# A minibinder against a bacterial SAM-dependent methyltransferase

A tryptophan presents its broad indole ring from a helix of the target, a bacterial SAM-dependent methyltransferase. Around it lie acidic side chains and several loops, and an 89-residue minibinder is modelled across this site. All structures here are computed, and every change in binding is a prediction of how well the two proteins fit, with nothing measured.

Target sequence: MTHIVNPALDDYLLSHCSPAADDVLRDLAAETQRTQPGTTMQISQDEGAFLGMLVGLTDARLVVEVGTFTGYSALCMARALPADGRLIACDVSEEWTGIARRYWERAGVADRIDLRIAPAADTLRALPAEENVDFAFIDADKTGYPVYYEELVTRLRPGGLIALDNTLQGGRVVDPAENGDSVVAIRAVNDTITADQRVESVLLPVRDGVTLVRKR

Starting binder: MLLVEVSKENLSPYEIEKIKELMEAYAENYGLEFEDDPETGKFILEAEPEDIPEELTEKRILNFFMYAFMKLGIDFDKETIEVAIEARR

Folding the sequences together gives this model.
């Protein structure tokens, strides 16, 4: 992964976020690393703290996540929800989300999380059409981002927020020699968001690019 | 024998480097041998039958890499990755 910030600062950043990873989050990360080496698919705690902050700032009661994996980001967001809040988590993998369920139970947030194992586009299209989603996080298959964005932005309440992860694709978005389906889809959703009159947005140079989209 | 082959054909330098990192981490985690074979244009993971972790099946290995490729934005087709485990020898 290409860092926009000096990589030597990674530990400093992690040591200066609140909340810090507790034993549940650390154990989840350790199991993820043992079963899914490479760790490039799990977010770090500074991003986890950031997502939890966004849930709080939006006063979210309904959150949708596309791309659950082993459940680290969902755990961070669910902890920031009120007791009657709900997180709908979309993924296709029973194996990896099986890990997630154990740690959500241990953290006491499993009752807030509605895990849906199905293609995310199908799950999103089955949601009520009303504008009642407060916050959404997209971190899944890149070719699906345009569909996920459209299904979520139409369901986003006025003032609600979408965060899209990996919107810079390691810099591939500005490399004309990179034309694979994933980077083409990310460029397409980036252009769509920028032109979308329903929203205001910013692409932040955080990690591999995090785009924030706020519904007017 | 366990054999995982990932073809570098039609992959960008970015994708190749990400796949290499992923396969090296996988090999270290499970005690497999990793090879970058310039003659075939493939990355290779391998293990002798006595060295194959009991938890690894063809389905689990394929599911890991397919999921990782999708999350990392690595485009692939059915010829990009091949997984085989032979119980003999």
């Amino acid at each position: 992964m290409t860092h926009i910030v000096n990589p030597a600062l990674d530990d400093y950043l992690l040591s200066h976020c609140s909340p810090a990873a507790d034993d549940v989050l650390r154990d989840l990360a350790a199991e993820t690393q043992r079963t899914q080496p490479g760790t490039t698919m799990q977010i770090s705690q500074d991003e986890g703290a950031f997502l939890g902050m966004l849930v709080g700032l939006t006063d979210a009661r309904l959150v949708v996540e596309v791309g659950t994996f082993t459940g680290y980001s969902a755990l961070c967001m669910a902890r920031a929800l009120p007791a009657d809040g709900r997180l709908i988590a979309c993924d296709v993998s029973e194996e990896w989300t099986g890990i997630a369920r154990r740690y959500w139970e241990r953290a006491g947030v499993a009752d807030r999380i509605d895990l849906r194992i199905a293609p995310a586009a199908d799950t999103l299209r089955a949601l009520p059409a009303e504008e009642n989603v407060d916050f959404a996080f997209i971190d899944a298959d890149k070719t699906g981002y345009p569909v996920y964005y459209e299904e979520l932005v139409t369901r986003l309440r006025p003032g609600g927020l979408i965060a899209l992860d990996n919107t810079l694709q390691g810099g591939r978005v500005v490399d004309p020699a990179e034309n694979g389906d994933s980077v083409v889809a990310i460029r397409a959703v980036n252009d769509t968001i920028t032109a979308d009159q329903r929203v205001e947005s910013v692409l932040l140079p955080v990690r591999d690019g995090v785009t924030l989209v706020r519904k007017r | 024998m366990l054999l995982v082959e990932v073809s570098k054909e039609n992959l960008s330098p970015y994708e190749i480097e990400k796949i290499k990192e992923l396969m090296e981490a996988y090999a270290e985690n499970y005690g497999l041998e990793f090879e970058d074979d310039p003659e075939t244009g493939k990355f290779i993971l391998e293990a002798e039958p006595e060295d194959i972790p009991e938890e690894l099946t063809e389905k689990r290995i394929l599911n890991f890499f397919m999921y990782a490729f999708m999350k990392l934005g690595i485009d692939f087709d059915k010829e990009t990755i091949e997984v085989a485990i032979e119980a003999r020898r």

Each mutant is made from the best design so far, called the incumbent, and is compared with it.

## The binder's two helices and the loop beyond

M66K/M70G alters the binder's second helix, where Met66 has no lasting contact with the target and Met70 rests against the target's Asp141. The modelled interface deteriorates sharply, and the mutant has no reliable bound position. An added charge or the flexibility of glycine could unsettle the helix, but the pair cannot show which swap matters. The starting design remains the incumbent.

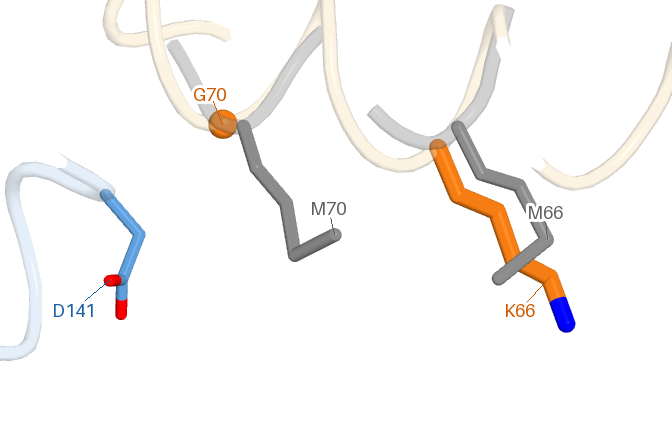
M66K/M70G near the target's Asp141, with old side chains in gray, new ones in orange and target residues in blue. Only one of the repeated predictions is pictured each time, with dashes for its possible hydrogen bonds; the text follows the consensus of the predictions, so the two can differ.

E15Q/N29V moves to the first helix. The binder's Glu15 forms a salt bridge with the target's Arg172, while its Asn29 hydrogen-bonds to the backbone of the target's Arg34 and touches Pro37. This mutant is expected to be a much weaker binder and is set aside. It cannot be placed with confidence, perhaps because glutamine lacks the charge for a salt bridge and valine has no side-chain group for hydrogen bonding.

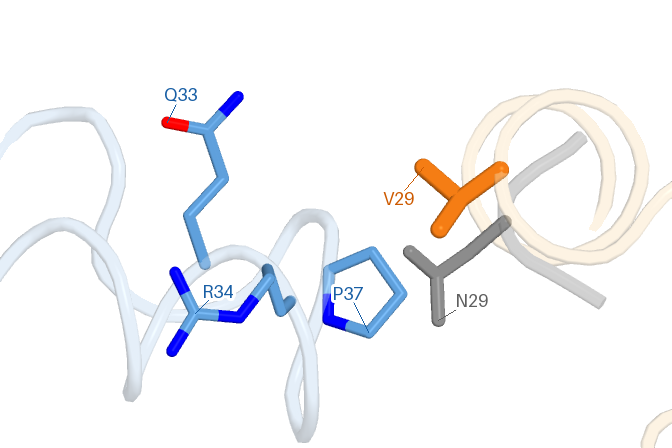
N29V beside the target's Gln33, Arg34 and Pro37.

In F64M/D75E, the binder's Phe64 starts against the target's Gln36 and Pro37. Its Asp75, in the loop after the second helix, hydrogen-bonds to the backbone of the target's Asp181 and Ser182 and to the serine itself. The modelled interface is essentially unchanged, so the incumbent stays. Met64 reaches the target's Trp96 and bonds through its backbone to Gln36. Glu75 keeps the backbone bonds but loses the other serine contacts, and some of the binder's contacts at Tyr67 and Lys71 disappear. Gains and losses may cancel.

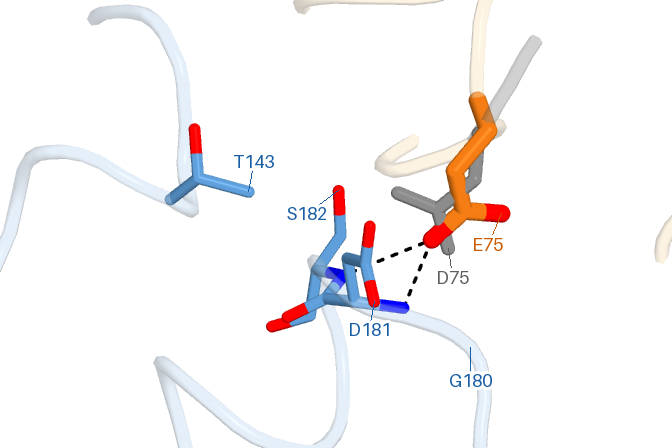
D75E with the target's Gly180, Asp181 and Ser182.

Y67N/G73Q replaces the binder's Tyr67, which nestles among the target's Met41, Phe69, Asp91, Ser93 and Trp96 and hydrogen-bonds to Asp91 and the Phe69 backbone. It also replaces Gly73, whose backbone bonds to the target's Arg172. The modelled interface deteriorates greatly, with no dependable arrangement of the complex, and both swaps are dropped. Asparagine is probably too short to fill the tyrosine's place, and glutamine may disfavor a loop shape that glycine allows.

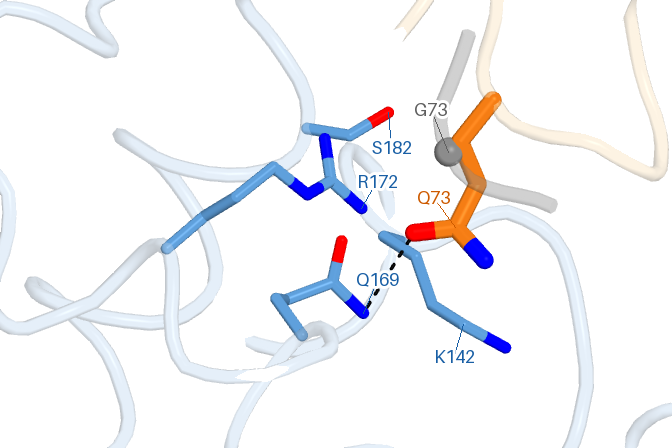
G73Q among the target's Lys142, Gln169, Arg172 and Ser182.

L22Q/A25R/L72R makes three nonpolar binder positions polar. Leu22 grazes the target's Pro37, Ala25 lies against Pro37 and Gly38, and Leu72 brushes Thr40, Gln169 and Arg172. A weaker binder is expected, and the incumbent holds. Gln22 does bond to the backbone of the target's Gly38, and the new arginine at 72 to the target's Thr40, but Arg25 touches only Gly38. The new hydrogen bonds may not repay the loss of nonpolar surface.

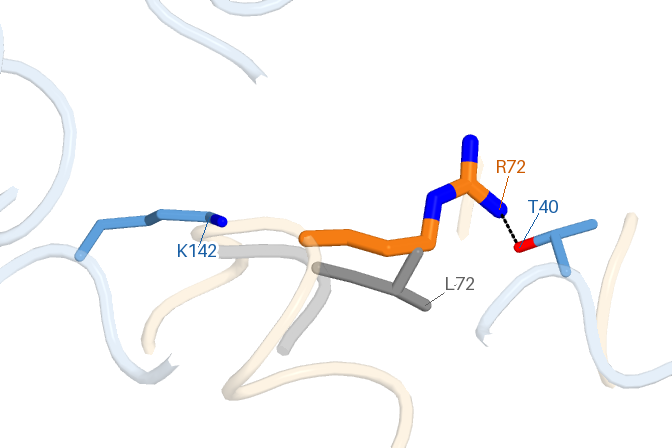
L72R near the target's Thr40 and Lys142.

## The second helix and its neighbors

F64Q/E82K removes the binder's phenylalanine ring from the target's Gln36 and Pro37, and reverses the charge of Glu82, a strand residue with no regular target contact. The modelled interface improves, and this mutant becomes the incumbent. Gln64 hydrogen-bonds to the backbone of the target's Thr35, bonds through its own backbone to Gln36, and lies against Trp96. Lys82 stays clear of the target. An amide plausibly suits this partly polar surface, though an indirect contribution from Lys82 cannot be excluded.

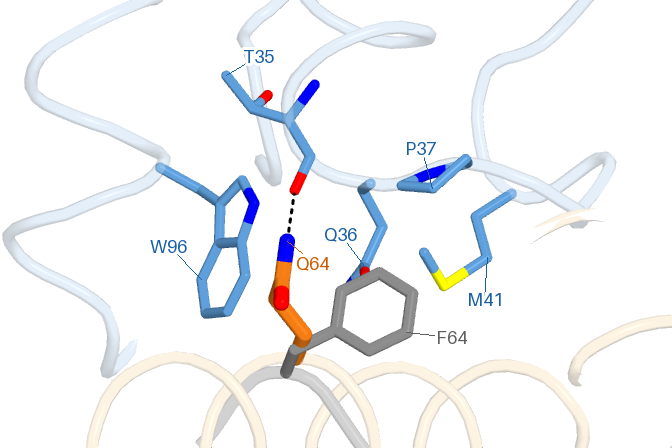
F64Q among the target's Thr35, Gln36, Pro37, Met41 and Trp96.

A68G/M70A trims two binder side chains: Ala68, which touches the target's Met41, and Met70, next to its Asp141. The result is expected to be a far weaker binder and is not kept. No trustworthy placement emerges. Glycine at 68 gives up both a nonpolar contact and alanine's preference for a helix, a possible cause that this pair does not isolate.

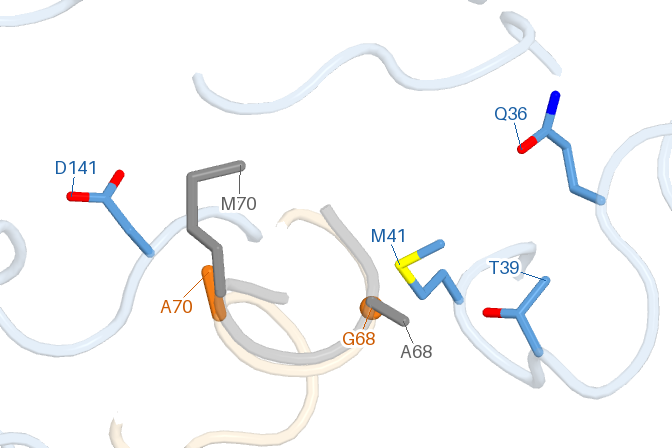
A68G/M70A with the target's Gln36, Thr39, Met41 and Asp141.

N29E/Q64F changes two binder amides that bond to the target's backbone, Asn29 at Arg34 and Gln64 at Thr35. The modelled interface deteriorates, so the incumbent keeps both. Glu29 touches the target's Arg34 and Pro37, and the restored Phe64 meets Gln36, Pro37 and Thr39, but neither forms a hydrogen bond. Neither new side chain can donate to a backbone carbonyl, which may explain the decline.

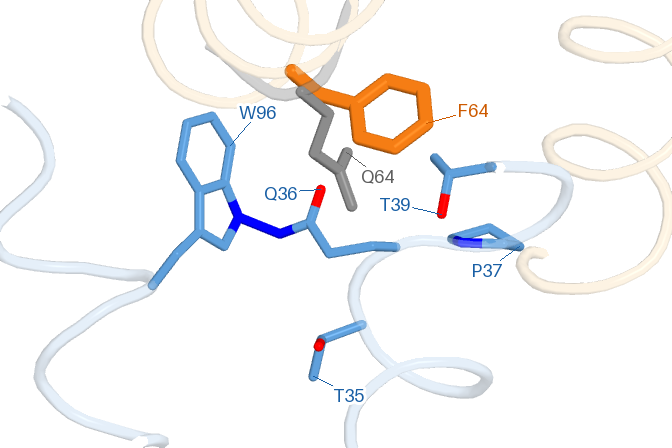
Q64F among the target's Thr35, Gln36, Pro37, Thr39 and Trp96.

R60E/K71E/D75L alters three binder charges. Arg60 forms a salt bridge with the target's Glu95, Lys71 forms one with Asp139 while lying along Met41, and Asp75 bonds to the Asp181–Ser182 backbone. Here the modelled interface deteriorates severely, and the mutant is discarded. Its position on the target is uncertain. Both charge reversals would set acid against acid, and a leucine side chain cannot accept hydrogen bonds, so any of the swaps could contribute.

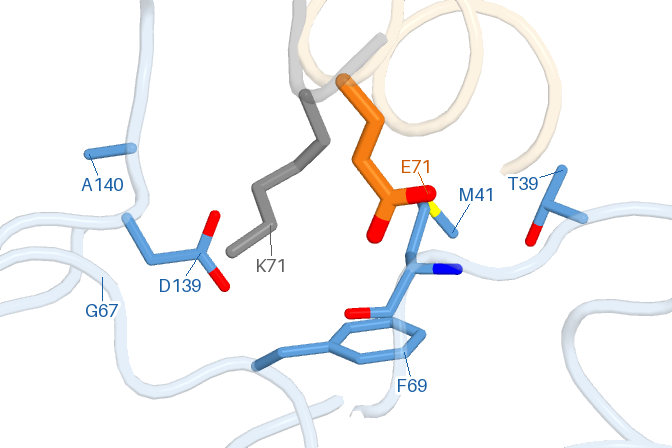
K71E, laid onto the earlier design's pose, near the target's Met41, Phe69, Asp139 and Ala140.

Y14Q/Y67L exchanges two binder tyrosines. Tyr14 covers the target's Gln169, Gly170 and Arg172, and Tyr67 sits beside its Asp91 and Trp96. The mutant is expected to be a much weaker binder, and the incumbent is retained. Again no credible complex is found. Leucine is nonpolar but lacks the ring and hydroxyl, just as asparagine did. This suggests that position 67 needs those features, although neither swap was made alone.

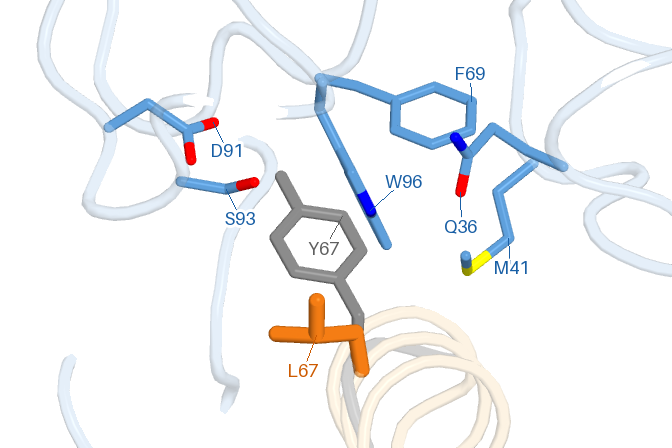
Y67L among the target's Met41, Phe69, Asp91, Ser93 and Trp96.

Y30F/M70G takes the hydroxyl from the binder's Tyr30, which touches the target's Pro37, and the side chain from Met70, which touches Asp141. A stronger binder is expected, and both swaps enter the incumbent. Phe30 has no persistent target contact, while Gly70 makes a backbone-to-backbone hydrogen bond with the target's Lys142. The binder's Leu22 settles against Pro37, its Asn29 now bonds to the backbone of Gln33 and Gln36, and its Gln64 releases Thr35.

Removing the methionine may let the backbones approach. Since M70G also appeared in the much poorer M66K/M70G, suspicion there shifts toward M66K, although the two mutants differ elsewhere too.

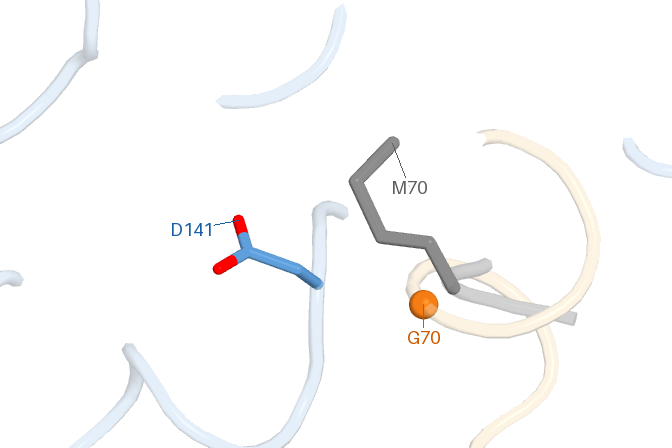
M70G beside the target's Asp141.

## The first helix and the outlying loops

Y14E/N29D puts acids in place of the binder's Tyr14, now against the target's Gln169 and Arg172, and Asn29, bonded to the backbone of Gln33 and Gln36. The modelled interface deteriorates markedly, and neither swap is carried forward. The binder finds no convincing position. Aspartate matches asparagine in size but lacks its hydrogen-bond donor, and the nearby arginine may not compensate glutamate for the missing ring.

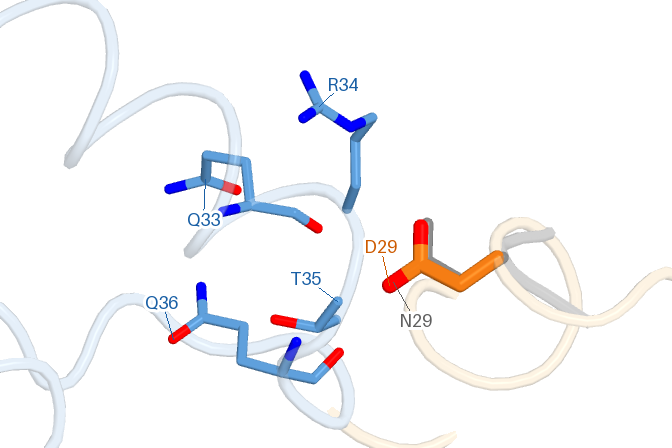
N29D, laid onto the earlier design's pose, beside the target's Gln33, Arg34, Thr35 and Gln36.

L22A/N29E shortens the binder's Leu22, which lies against the target's Pro37 and Gly38, and again replaces the backbone-bonding Asn29. This mutant is expected to be a far weaker binder, leaving the incumbent in place. Ala22 reaches only Gly38, and Glu29 touches Arg34 and Pro37 without a hydrogen bond. The binder's Gln64 also shifts from the target's Glu95, its partner in the incumbent, back to Thr35 and Gln36. Losing both nonpolar and polar contacts probably loosens the first helix's hold.

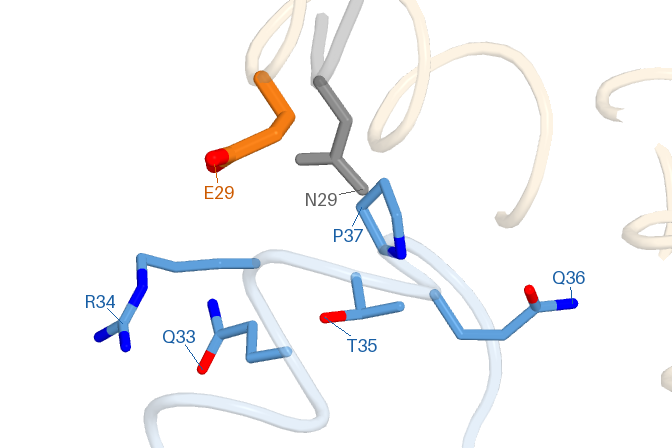
N29E along the target's segment from Gln33 to Pro37.

L11P/T40S/A87G changes the binder's own Leu11, Thr40 and Ala87, all in loops and none in sustained contact with the target. The modelled interface improves, making this the incumbent. The new residues also stay off the target. The binder's Tyr14 regains the target's Gly170, while a few contacts elsewhere lapse. These small shifts do not explain the gain.

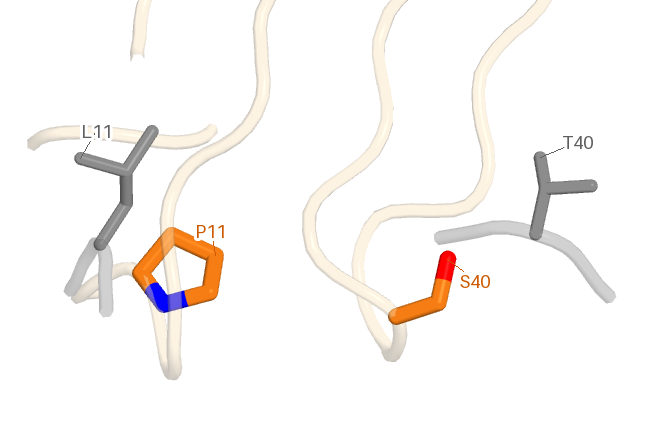
L11P and T40S, with no target residue close enough to be drawn.

N29E/Q64F is then repeated in this background, where the binder's Asn29 bonds to the backbone of the target's Gln33, and its Gln64 bonds to Glu95 and touches Trp96. A weaker binder is expected, and the incumbent stands. Glu29 meets the target's Arg34 and Pro37, and Phe64 meets Gln36, Met41 and Trp96, again without hydrogen bonds. The repeat supports keeping the amides but does not separate their contributions.

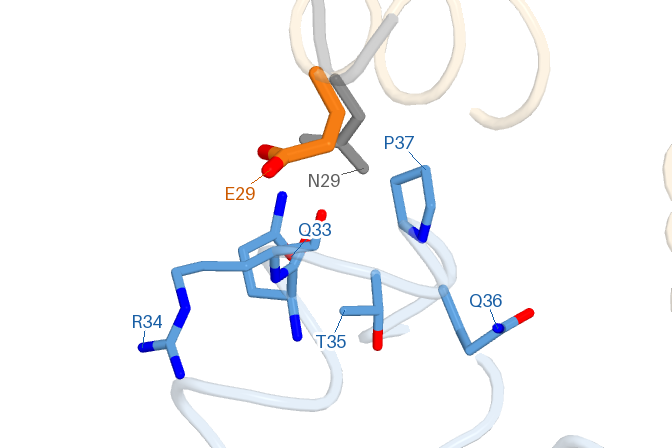
N29E near the target's Gln33, Arg34, Gln36 and Pro37.

## The whole interface

The best design carries L11P/Y30F/T40S/F64Q/M70G/E82K/A87G. It is expected to be a far stronger binder than the starting design, and its interface is predicted with confidence.

Final binder: MLLVEVSKENPSPYEIEKIKELMEAYAENFGLEFEDDPESGKFILEAEPEDIPEELTEKRILNQFMYAFGKLGIDFDKETIKVAIEGRR

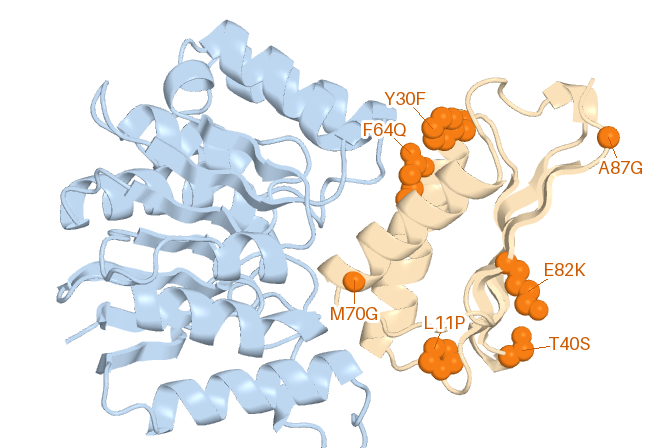
The final complex, with the target in pale blue, the binder in pale orange and side chains that differ from the start as orange spheres.

The predictions favor a second helix with tyrosine at 67, its ring beside the target's Phe69 and Trp96 and its hydroxyl available to Asp91. They favor positive charges at binder positions 60 and 71, facing the target's Glu95 and Asp139, and glutamine at 64. Ala68 and Leu72 offer nonpolar surface to the target's Met41. Glycine at 70, favored in combination with Phe30, bonds to the target's Lys142 backbone.

Around this core, the favored binder has Tyr14 over the target's Gln169 and Arg172, Leu22 against Pro37, and Asn29 bonded to the backbone near Gln33. Gly73 bonds to the target's Arg172, and an acid at 75 meets its Asp181–Ser182 backbone.

The predictions argue against acids facing the target's acids at binder positions 60 and 71, smaller replacements for Tyr14 or Tyr67, and shrinking Leu22 or making it polar. They also disfavor side chains at 29 that cannot donate a hydrogen bond. Because every mutant combines swaps, these preferences are inferences from groups of changes.